# Substitutions in a minibinder for a DUF952 protein

The target is a DUF952 domain-containing protein from the Terrabacteria group.

Target sequence: MSMILHIAYRAQWERGQAEGAYQAESLATQGFIHTSRPDQLLGVANAIFKGQTDLVLLYVDPGKVSAEIKYEVPSGSHEAFPHIYGLLSTSAVIKVVDFLPDDNGLFALPADLASPE

Starting binder: MMSEEEKEKIRKILKELYKKVRKLIKEAEEIKEKEGVDDEEIDKLILELKMIAWKIEVMLHRLQ

This is the structural model for those sequences.
């Protein structure tokens, strides 16, 4: 399973659905859309999006993404993160779920991504 | 819990910081292109600045 995940503001995803292509603000300001492997998701969610309630989680099939996907390692990290260098066609998004924090503002891995342990 | 006055002060600081970080990213990328610099550590540093910009973007969204 090579699926990648994008944490999106609900309004931005809805706008992308109406237009047939999704973009995050980061595409304009940084040159790419941030995505994560399933094992990277919670670290990003809890470090960056803690407490936010207007989010959805986009499940992206990288084989359906027409833009270039680069795996890049930021300084001080040992992990590569997938970055989409272009618009994300909504046809590449295979599942969308509400992505809501708990009462402490922290996120849990959706059940379909959780380890079978 | 922050007051609206406190939120506005933080918004102003974050907007100023965001502008500076984005300017540094743009300038670093332009220097790399013009000078033909191909240095893995400089590339990683630029990516780290982009990660900082991303965190600021999310913080500003939260403070709307």
């Amino acid at each position: 399973m090579s699926m990648i995940l994008h944490i999106a503001y609900r309004a931005q995803w809805e706008r992308g659905q109406a237009e047939g292509a999704y973009q995050a603000e980061s595409l304009a300001t940084q040159g790419f859309i941030h995505t994560s492997r399933p094992d990277q998701l919670l670290g990003v969610a809890n470090a960056i999006f803690k407490g936010q309630t207007d989010l959805v989680l986009l499940y992206v099939d990288p084989g359906k993404v027409s833009a270039e996907i680069k795996y890049e390692v930021p300084s001080g990290s040992h992990e590569a993160f997938p970055h989409i260098y272009g618009l994300l066609s909504t046809s590449a998004v295979i599942k969308v779920v509400d992505f809501l924090p708990d009462d402490n503002g922290l996120f849990a891995l959706p059940a379909d991504l959780a380890s079978p342990e | 819990m922050m007051s609206e006055e406190e939120k506005e002060k933080i918004r102003k600081i974050l907007k100023e910081l965001y502008k500076k970080v984005r300017k540094l990213i743009k300038e670093a990328e332009e220097i790399k292109e013009k000078e033909g610099v191909d240095d893995e550590e400089i590339d990683k540093l630029i990516l780290e600045l982009k990660m900082i910009a991303w965190k600021i973007e999310v913080m500003l969204h939260r403070l709307q």

All structures and effects on binding described here are computed predictions, not measurements.

## Step 1: L47Y+V58G

Problem: How does L47Y+V58G compare with the parent sequence, the best binder so far?

Solution: The variant is predicted to bind more weakly and has no reliable pose. In the parent's second helix, L47 packs against target F32, E72, V73 and P74, and V58 against target I48 and F49. Tyrosine may crowd the first site, while glycine removes a side chain from the second and tends to loosen helices.

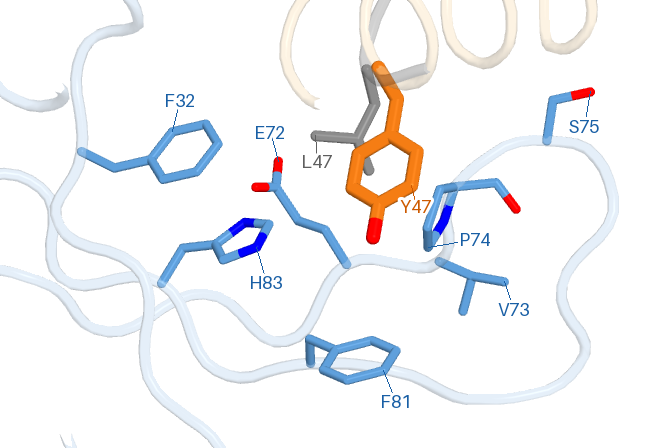
L47Y overlaid on the parent's pose near target F32, E72 and P74, with the old side chain gray, the new one orange and target residues blue. Dashes in these pictures mark polar contacts in a single prediction; the description keeps to bonds found in a majority of the models.

## Step 2: L47F+H61I

Problem: What does L47F+H61I do?

Solution: It is predicted to weaken binding, leaving the placement uncertain. Phenylalanine keeps position 47 nonpolar but is larger and flatter than leucine. Binder H61 rests on target Y9 and hydrogen-bonds to target D54, a bond isoleucine's side chain cannot make. Either substitution could be responsible.

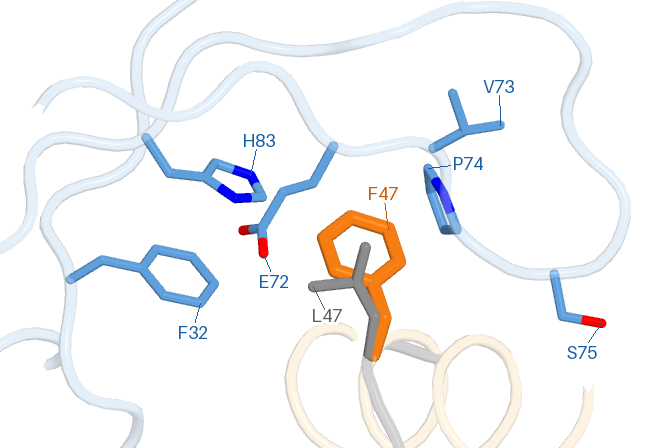
L47F overlaid on the parent's pose near target F32, E72 and P74.

## Step 3: Y18V+M51P

Problem: How does the binder respond to Y18V+M51P?

Solution: Weaker binding is predicted, with no dependable complex. Y18, in the binder's first helix, only grazes target E25 and T29, whereas M51 packs against target H34 and P74. Proline is the likelier cause, since it interrupts helical hydrogen bonding in the middle of the binding face.

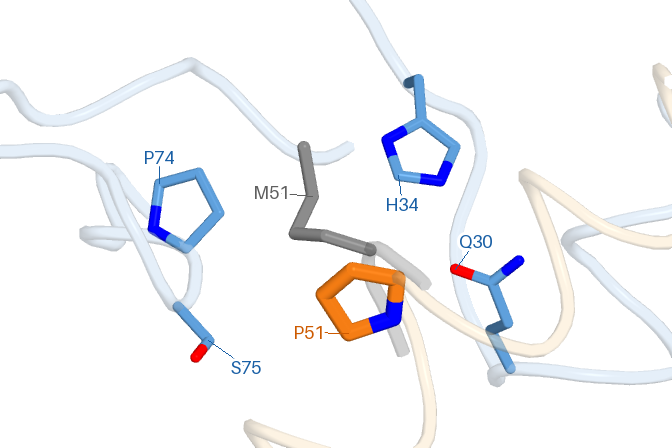
M51P near target H34 and P74.

## Step 4: L47Y+E48T

Problem: What follows from L47Y+E48T?

Solution: This pair is predicted to bind more weakly, and its position is unresolved. Tyrosine again adds bulk beside target F32. Binder E48 lies against target S75, and threonine has less reach, no charge and a lower preference for helices. The two effects cannot be separated.

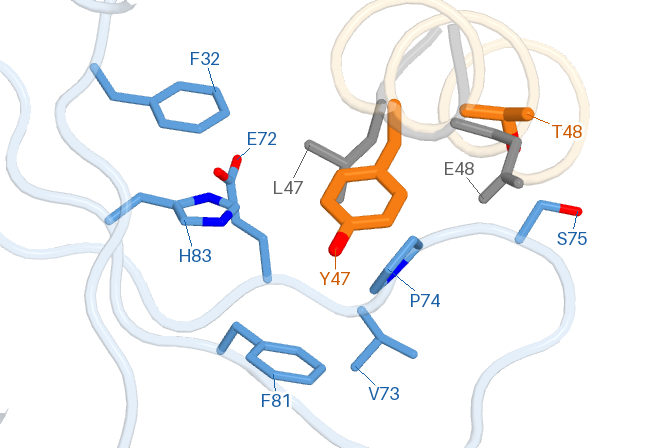
L47Y+E48T overlaid on the parent's pose near target F32, P74 and S75.

## Step 5: L47V+E57M

Problem: Does L47V+E57M change binding?

Solution: The prediction is for weaker binding, without a trustworthy pose. Valine may underfill leucine's place beside target F32. Binder E57 sits near the similarly charged target E25 but hydrogen-bonds to target T29 and Q30. Methionine would relieve the repulsion at the likely cost of those bonds.

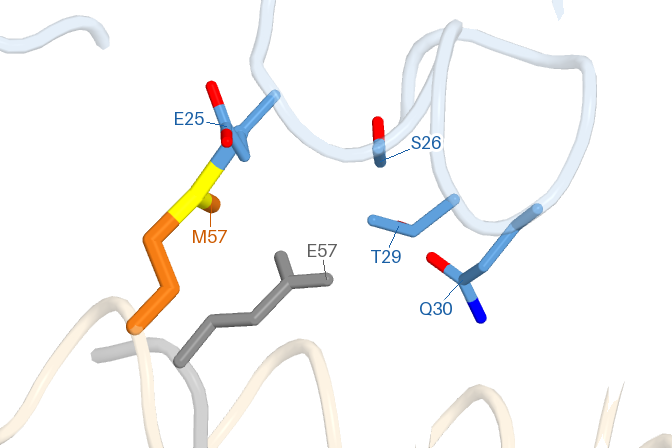
E57M near target E25, T29 and Q30.

## Step 6: E48Y+E57P

Problem: How does E48Y+E57P fare?

Solution: It is predicted to bind more weakly, with no clear docking position. Tyrosine brings a large ring to the contact with target S75. Proline cannot reproduce E57's hydrogen bonds to target T29 and Q30, and may bend the binder's helix.

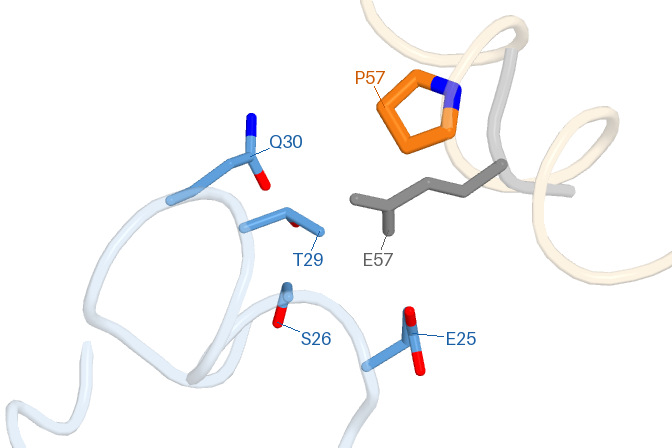
E57P near target E25, T29 and Q30.

## Step 7: L47R+R62K

Problem: What is the effect of L47R+R62K?

Solution: Predicted binding weakens, and the pose is uncertain. Binder R62 only brushes target K50 and Q52, and lysine preserves its charge. Arginine at 47 is more suspect: although target E72 is nearby, a charged group probably suits target F32, V73 and P74 poorly.

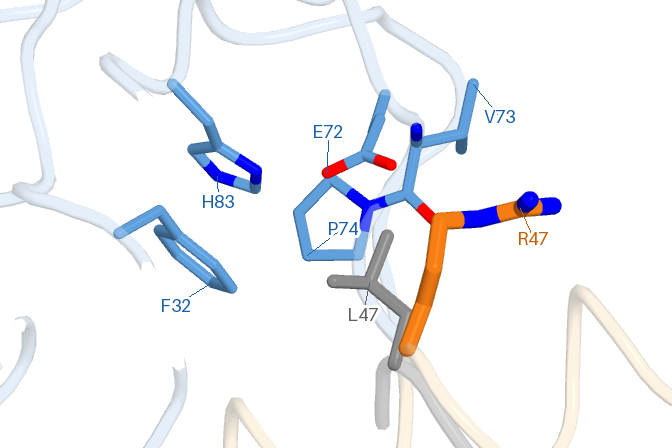
L47R near target F32, E72, V73 and P74.

## Step 8: L45G+E57D

Problem: What happens with L45G+E57D?

Solution: The binder is predicted to bind more weakly and cannot be placed reliably. Its L45 has no persistent target contact, but glycine could destabilize the helix. Aspartate keeps E57's charge near target E25 while perhaps falling short of target T29 and Q30.

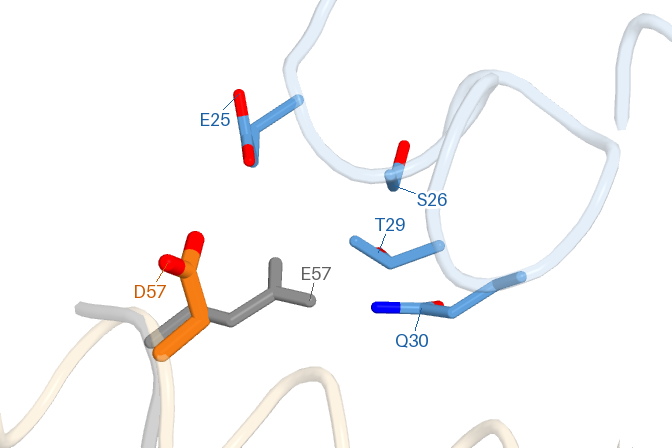
E57D near target E25, T29 and Q30.

## Step 9: L45M+E48D

Problem: How does L45M+E48D compare with the parent sequence?

Solution: It is predicted to bind much more tightly and becomes the parent sequence. Binder D48 keeps glutamate's packing against target S75 and adds hydrogen bonds to that serine's side chain and backbone. The shorter acid seems to place its carboxylate at a suitable distance. M45, like leucine, makes no steady target contact, though an indirect contribution remains possible.

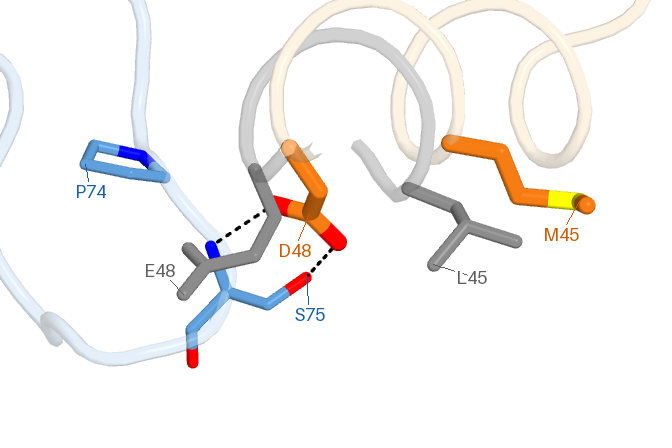
L45M+E48D, with target P74 and S75.

## Step 10: D48K+E57N

Problem: What does D48K+E57N do to binding?

Solution: Much weaker binding is predicted, and no reliable pose emerges. Lysine's long, positive side chain cannot accept hydrogen bonds from target S75 as aspartate can. Asparagine at 57 removes the repulsion with target E25 but may be too short for target T29 and Q30.

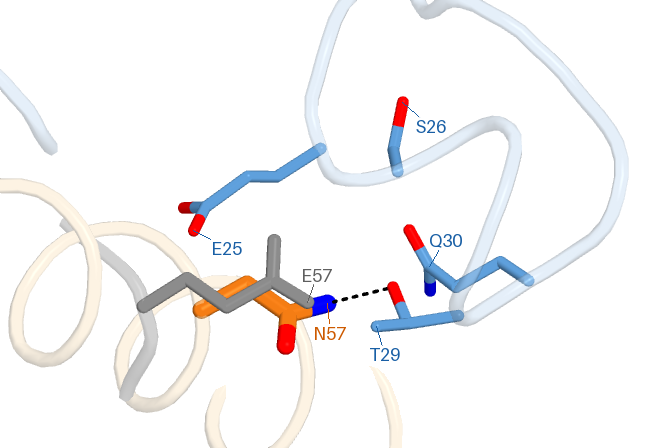
E57N near target E25, T29 and Q30.

## Step 11: R22Q+K44Q

Problem: How does the binder fare with R22Q+K44Q?

Solution: It is predicted to bind about as tightly as before, so the parent sequence stays. Binder Q44 hydrogen-bonds to the backbone of target V73, which lysine only skimmed. Meanwhile, R22's packing on target T29 fades to a light touch with glutamine. The changes may cancel, or both may matter little.

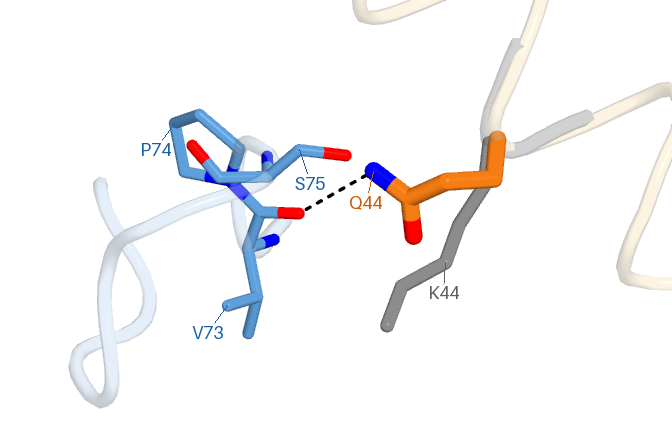
K44Q near target V73, P74 and S75.

## Step 12: K50R+A53D

Problem: What results from K50R+A53D?

Solution: The variant is predicted to bind far more weakly, with its placement in doubt. Binder K50 packs on target Q30 and hydrogen-bonds to its backbone, a geometry that arginine's broader tip may not match. A53 lightly touches the same glutamine, so aspartate could add crowding and an unsatisfied charge.

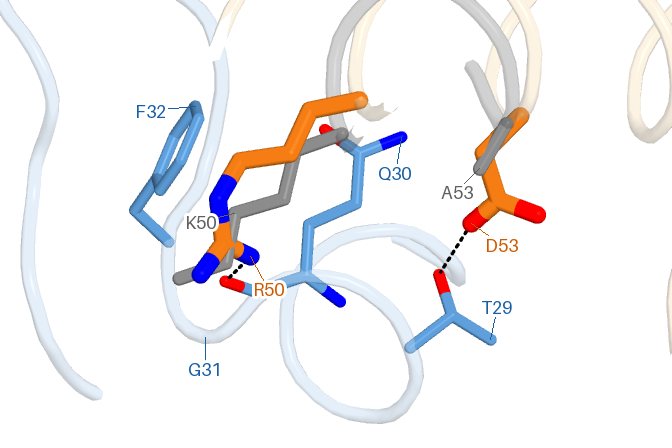
K50R+A53D near target T29, Q30 and F32.

## Step 13: L47F+M51L

Problem: Does L47F+M51L alter binding?

Solution: Predicted binding is much weaker, with no convincing pose. The parent's L47 packs on target F32 and E72, and its M51 on target H34 and P74. Both replacements remain hydrophobic, which suggests that shape matters: phenylalanine is bulkier, and leucine branches where methionine is slender and flexible.

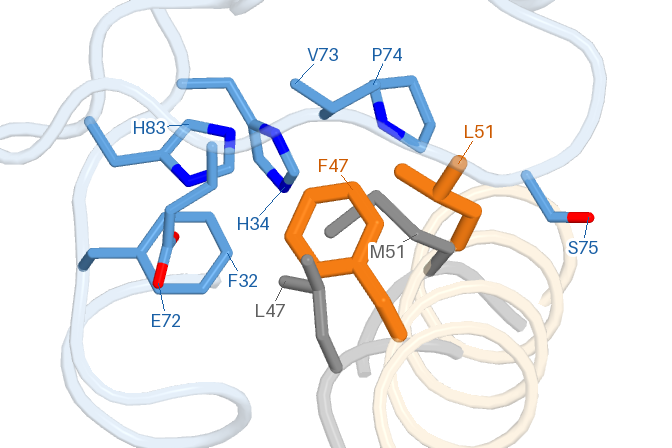
L47F+M51L near target F32, H34, E72 and P74.

## Step 14: R22Q+W54D

Problem: How does R22Q+W54D perform?

Solution: It is predicted to bind much more weakly, and the complex is poorly defined. Binder W54 covers target H34, V44, I48 and F49, a largely nonpolar patch unsuited to a small acid. R22Q, beside target T29, was tolerated in step 11, so W54D is the probable cause.

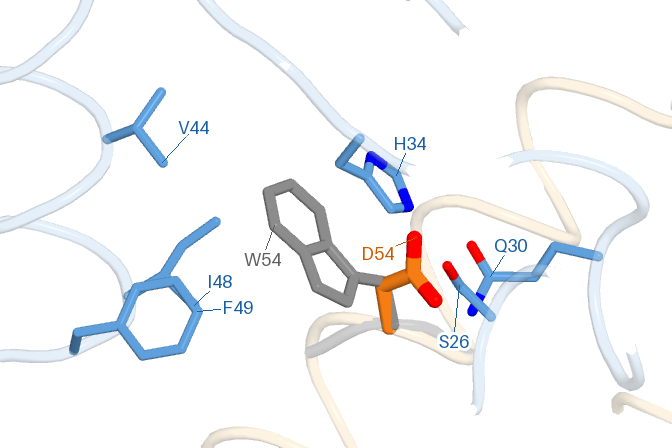
W54D overlaid on the parent's pose near target H34, V44, I48 and F49.

## Step 15: R22L+K55V

Problem: What is the outcome of R22L+K55V?

Solution: This variant is predicted to bind more tightly and is carried forward as the parent sequence. Binder L22 keeps the packing on target T29. V55 grazes target I48, where lysine had no steady contact, and binder A53 now packs on target Q30. Two nonpolar side chains may sit more comfortably at the interface's edge than two charges, but neither is tested alone.

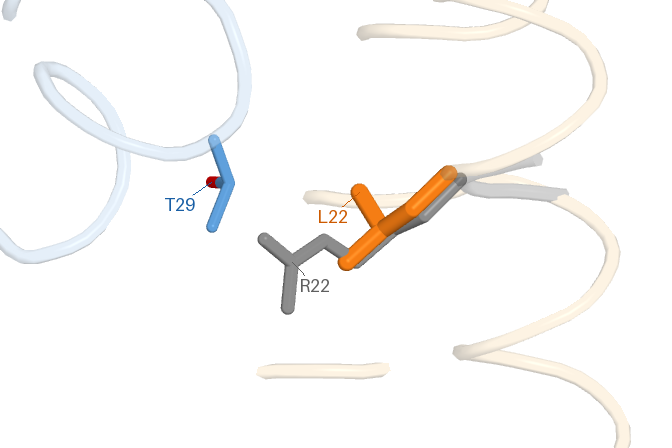
R22L beside target T29.

## Step 16: K50T+W54T

Problem: What comes of K50T+W54T?

Solution: A large loss of binding is predicted, with no dependable placement. Threonine is probably too short to replace K50's bond to the target Q30 backbone or its packing on target Q30 and F32. At 54, it offers far less surface than tryptophan to target H34, V44, I48 and F49.

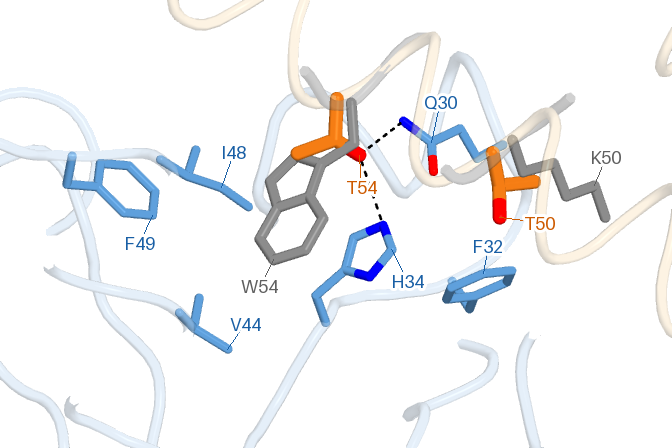
K50T+W54T near target Q30, F32, H34, I48 and F49.

## Step 17: K44E+L47Y

Problem: How does K44E+L47Y affect the binder?

Solution: It is predicted to bind far more weakly, and its pose is unclear. Binder K44 only brushes target S75, though glutamate there might repel the binder's own D48. Tyrosine at 47 appears in a third weakened variant, which suggests a poor fit against target F32, E72, V73 and P74.

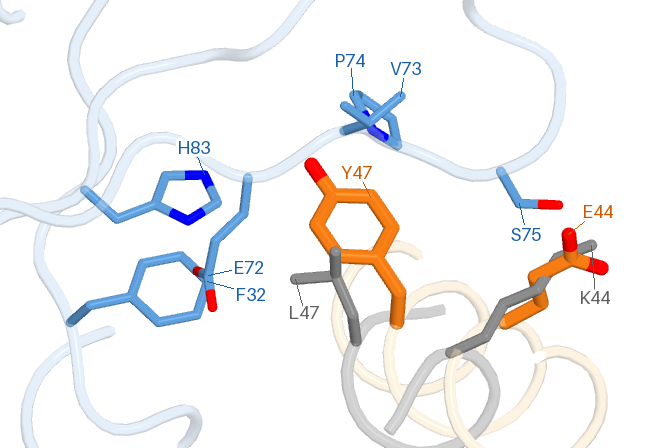
K44E+L47Y near target F32, E72, P74 and S75.

## Step 18: I10A+Y18H

Problem: Where does I10A+Y18H leave the binder?

Solution: Tighter binding is predicted, making this the new parent sequence. Binder position 10 has no steady target contact before or after. Y18 hydrogen-bonds to target E25 in the outgoing parent, whereas H18 only skims target E25 and T29. Binder E57 gains packing on target T29, while A53 loses its packing on target Q30. These contacts do not readily explain the improvement.

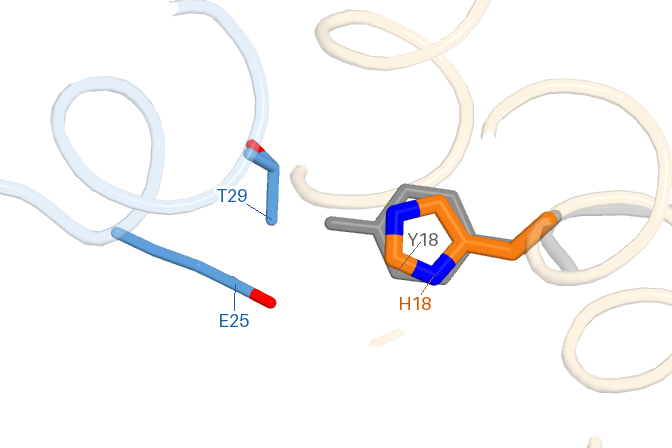
Y18H near target E25 and T29.

## Step 19: E57V+R62Q

Problem: What does E57V+R62Q bring about?

Solution: The variant is predicted to bind much more weakly. Binder V57 only grazes target E25, shedding the repulsion but also the hydrogen bonds to target T29 and Q30. Q62 trades arginine's bond to the target I48 backbone for one to the target K50 backbone, and packs on target Q52.

Elsewhere, binder H61 switches its hydrogen bond from target D54 to E25, V55 packs on target I48, and the V58 backbone bonds to target Q52. The new contacts apparently fail to make up for those lost.

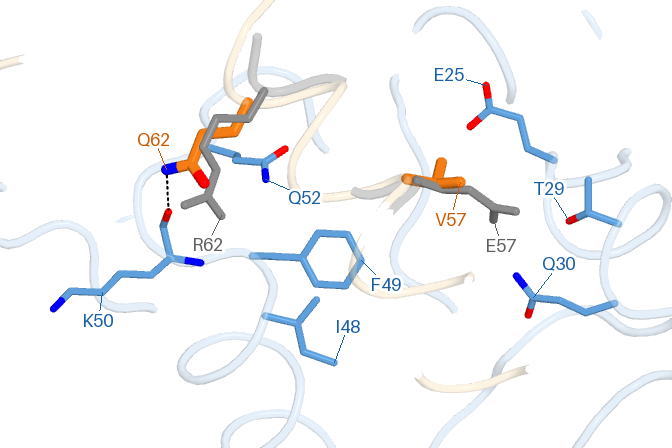
E57V+R62Q near target E25, T29, Q30, I48, K50 and Q52.

## The resulting design

The best design comes from step 18 and carries I10A+Y18H+R22L+L45M+E48D+K55V. It has a confidently modelled interface and is predicted to bind much more tightly than the starting binder.

Final binder: MMSEEEKEKARKILKELHKKVLKLIKEAEEIKEKEGVDDEEIDKMILDLKMIAWVIEVMLHRLQ

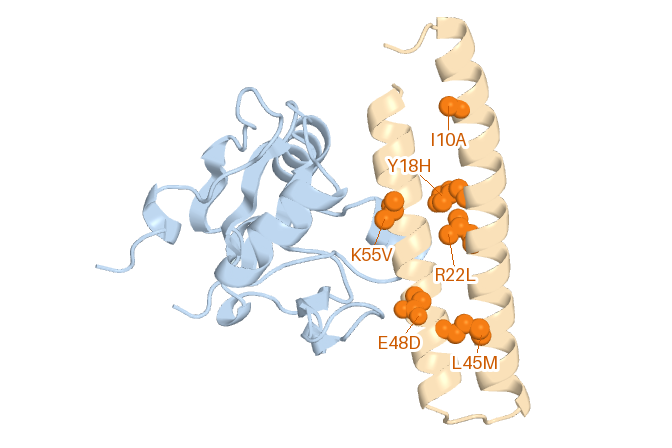
The whole final complex, with the target pale blue, the binder pale orange and side chains that differ from the start as orange spheres.

## What this target wants

The predictions favor a binder whose second helix carries most of the interface, although paired substitutions make each position's role an inference. Its nonpolar contacts come from a medium-sized L47 against target F32, E72 and P74, a flexible M51 against target F32, H34 and P74, a large aromatic W54 over target H34, V44, I48 and F49, and a compact V58 against target I48 and F49.

The favored polar residues have the right reach for their partners. Binder D48 hydrogen-bonds to target S75, K50 to the target Q30 backbone, H61 to target D54 and R62 to the target I48 backbone. E57 bonds to target T29 and Q30 and appears worth keeping despite the nearby target E25. At the edge, the predictions accommodate nonpolar residues at binder positions 22 and 55.

They disfavor aromatic, charged or smaller replacements at 47, small polar residues at 54, giving up E57's length or hydrogen bonds, and glycine or proline within the binding helix.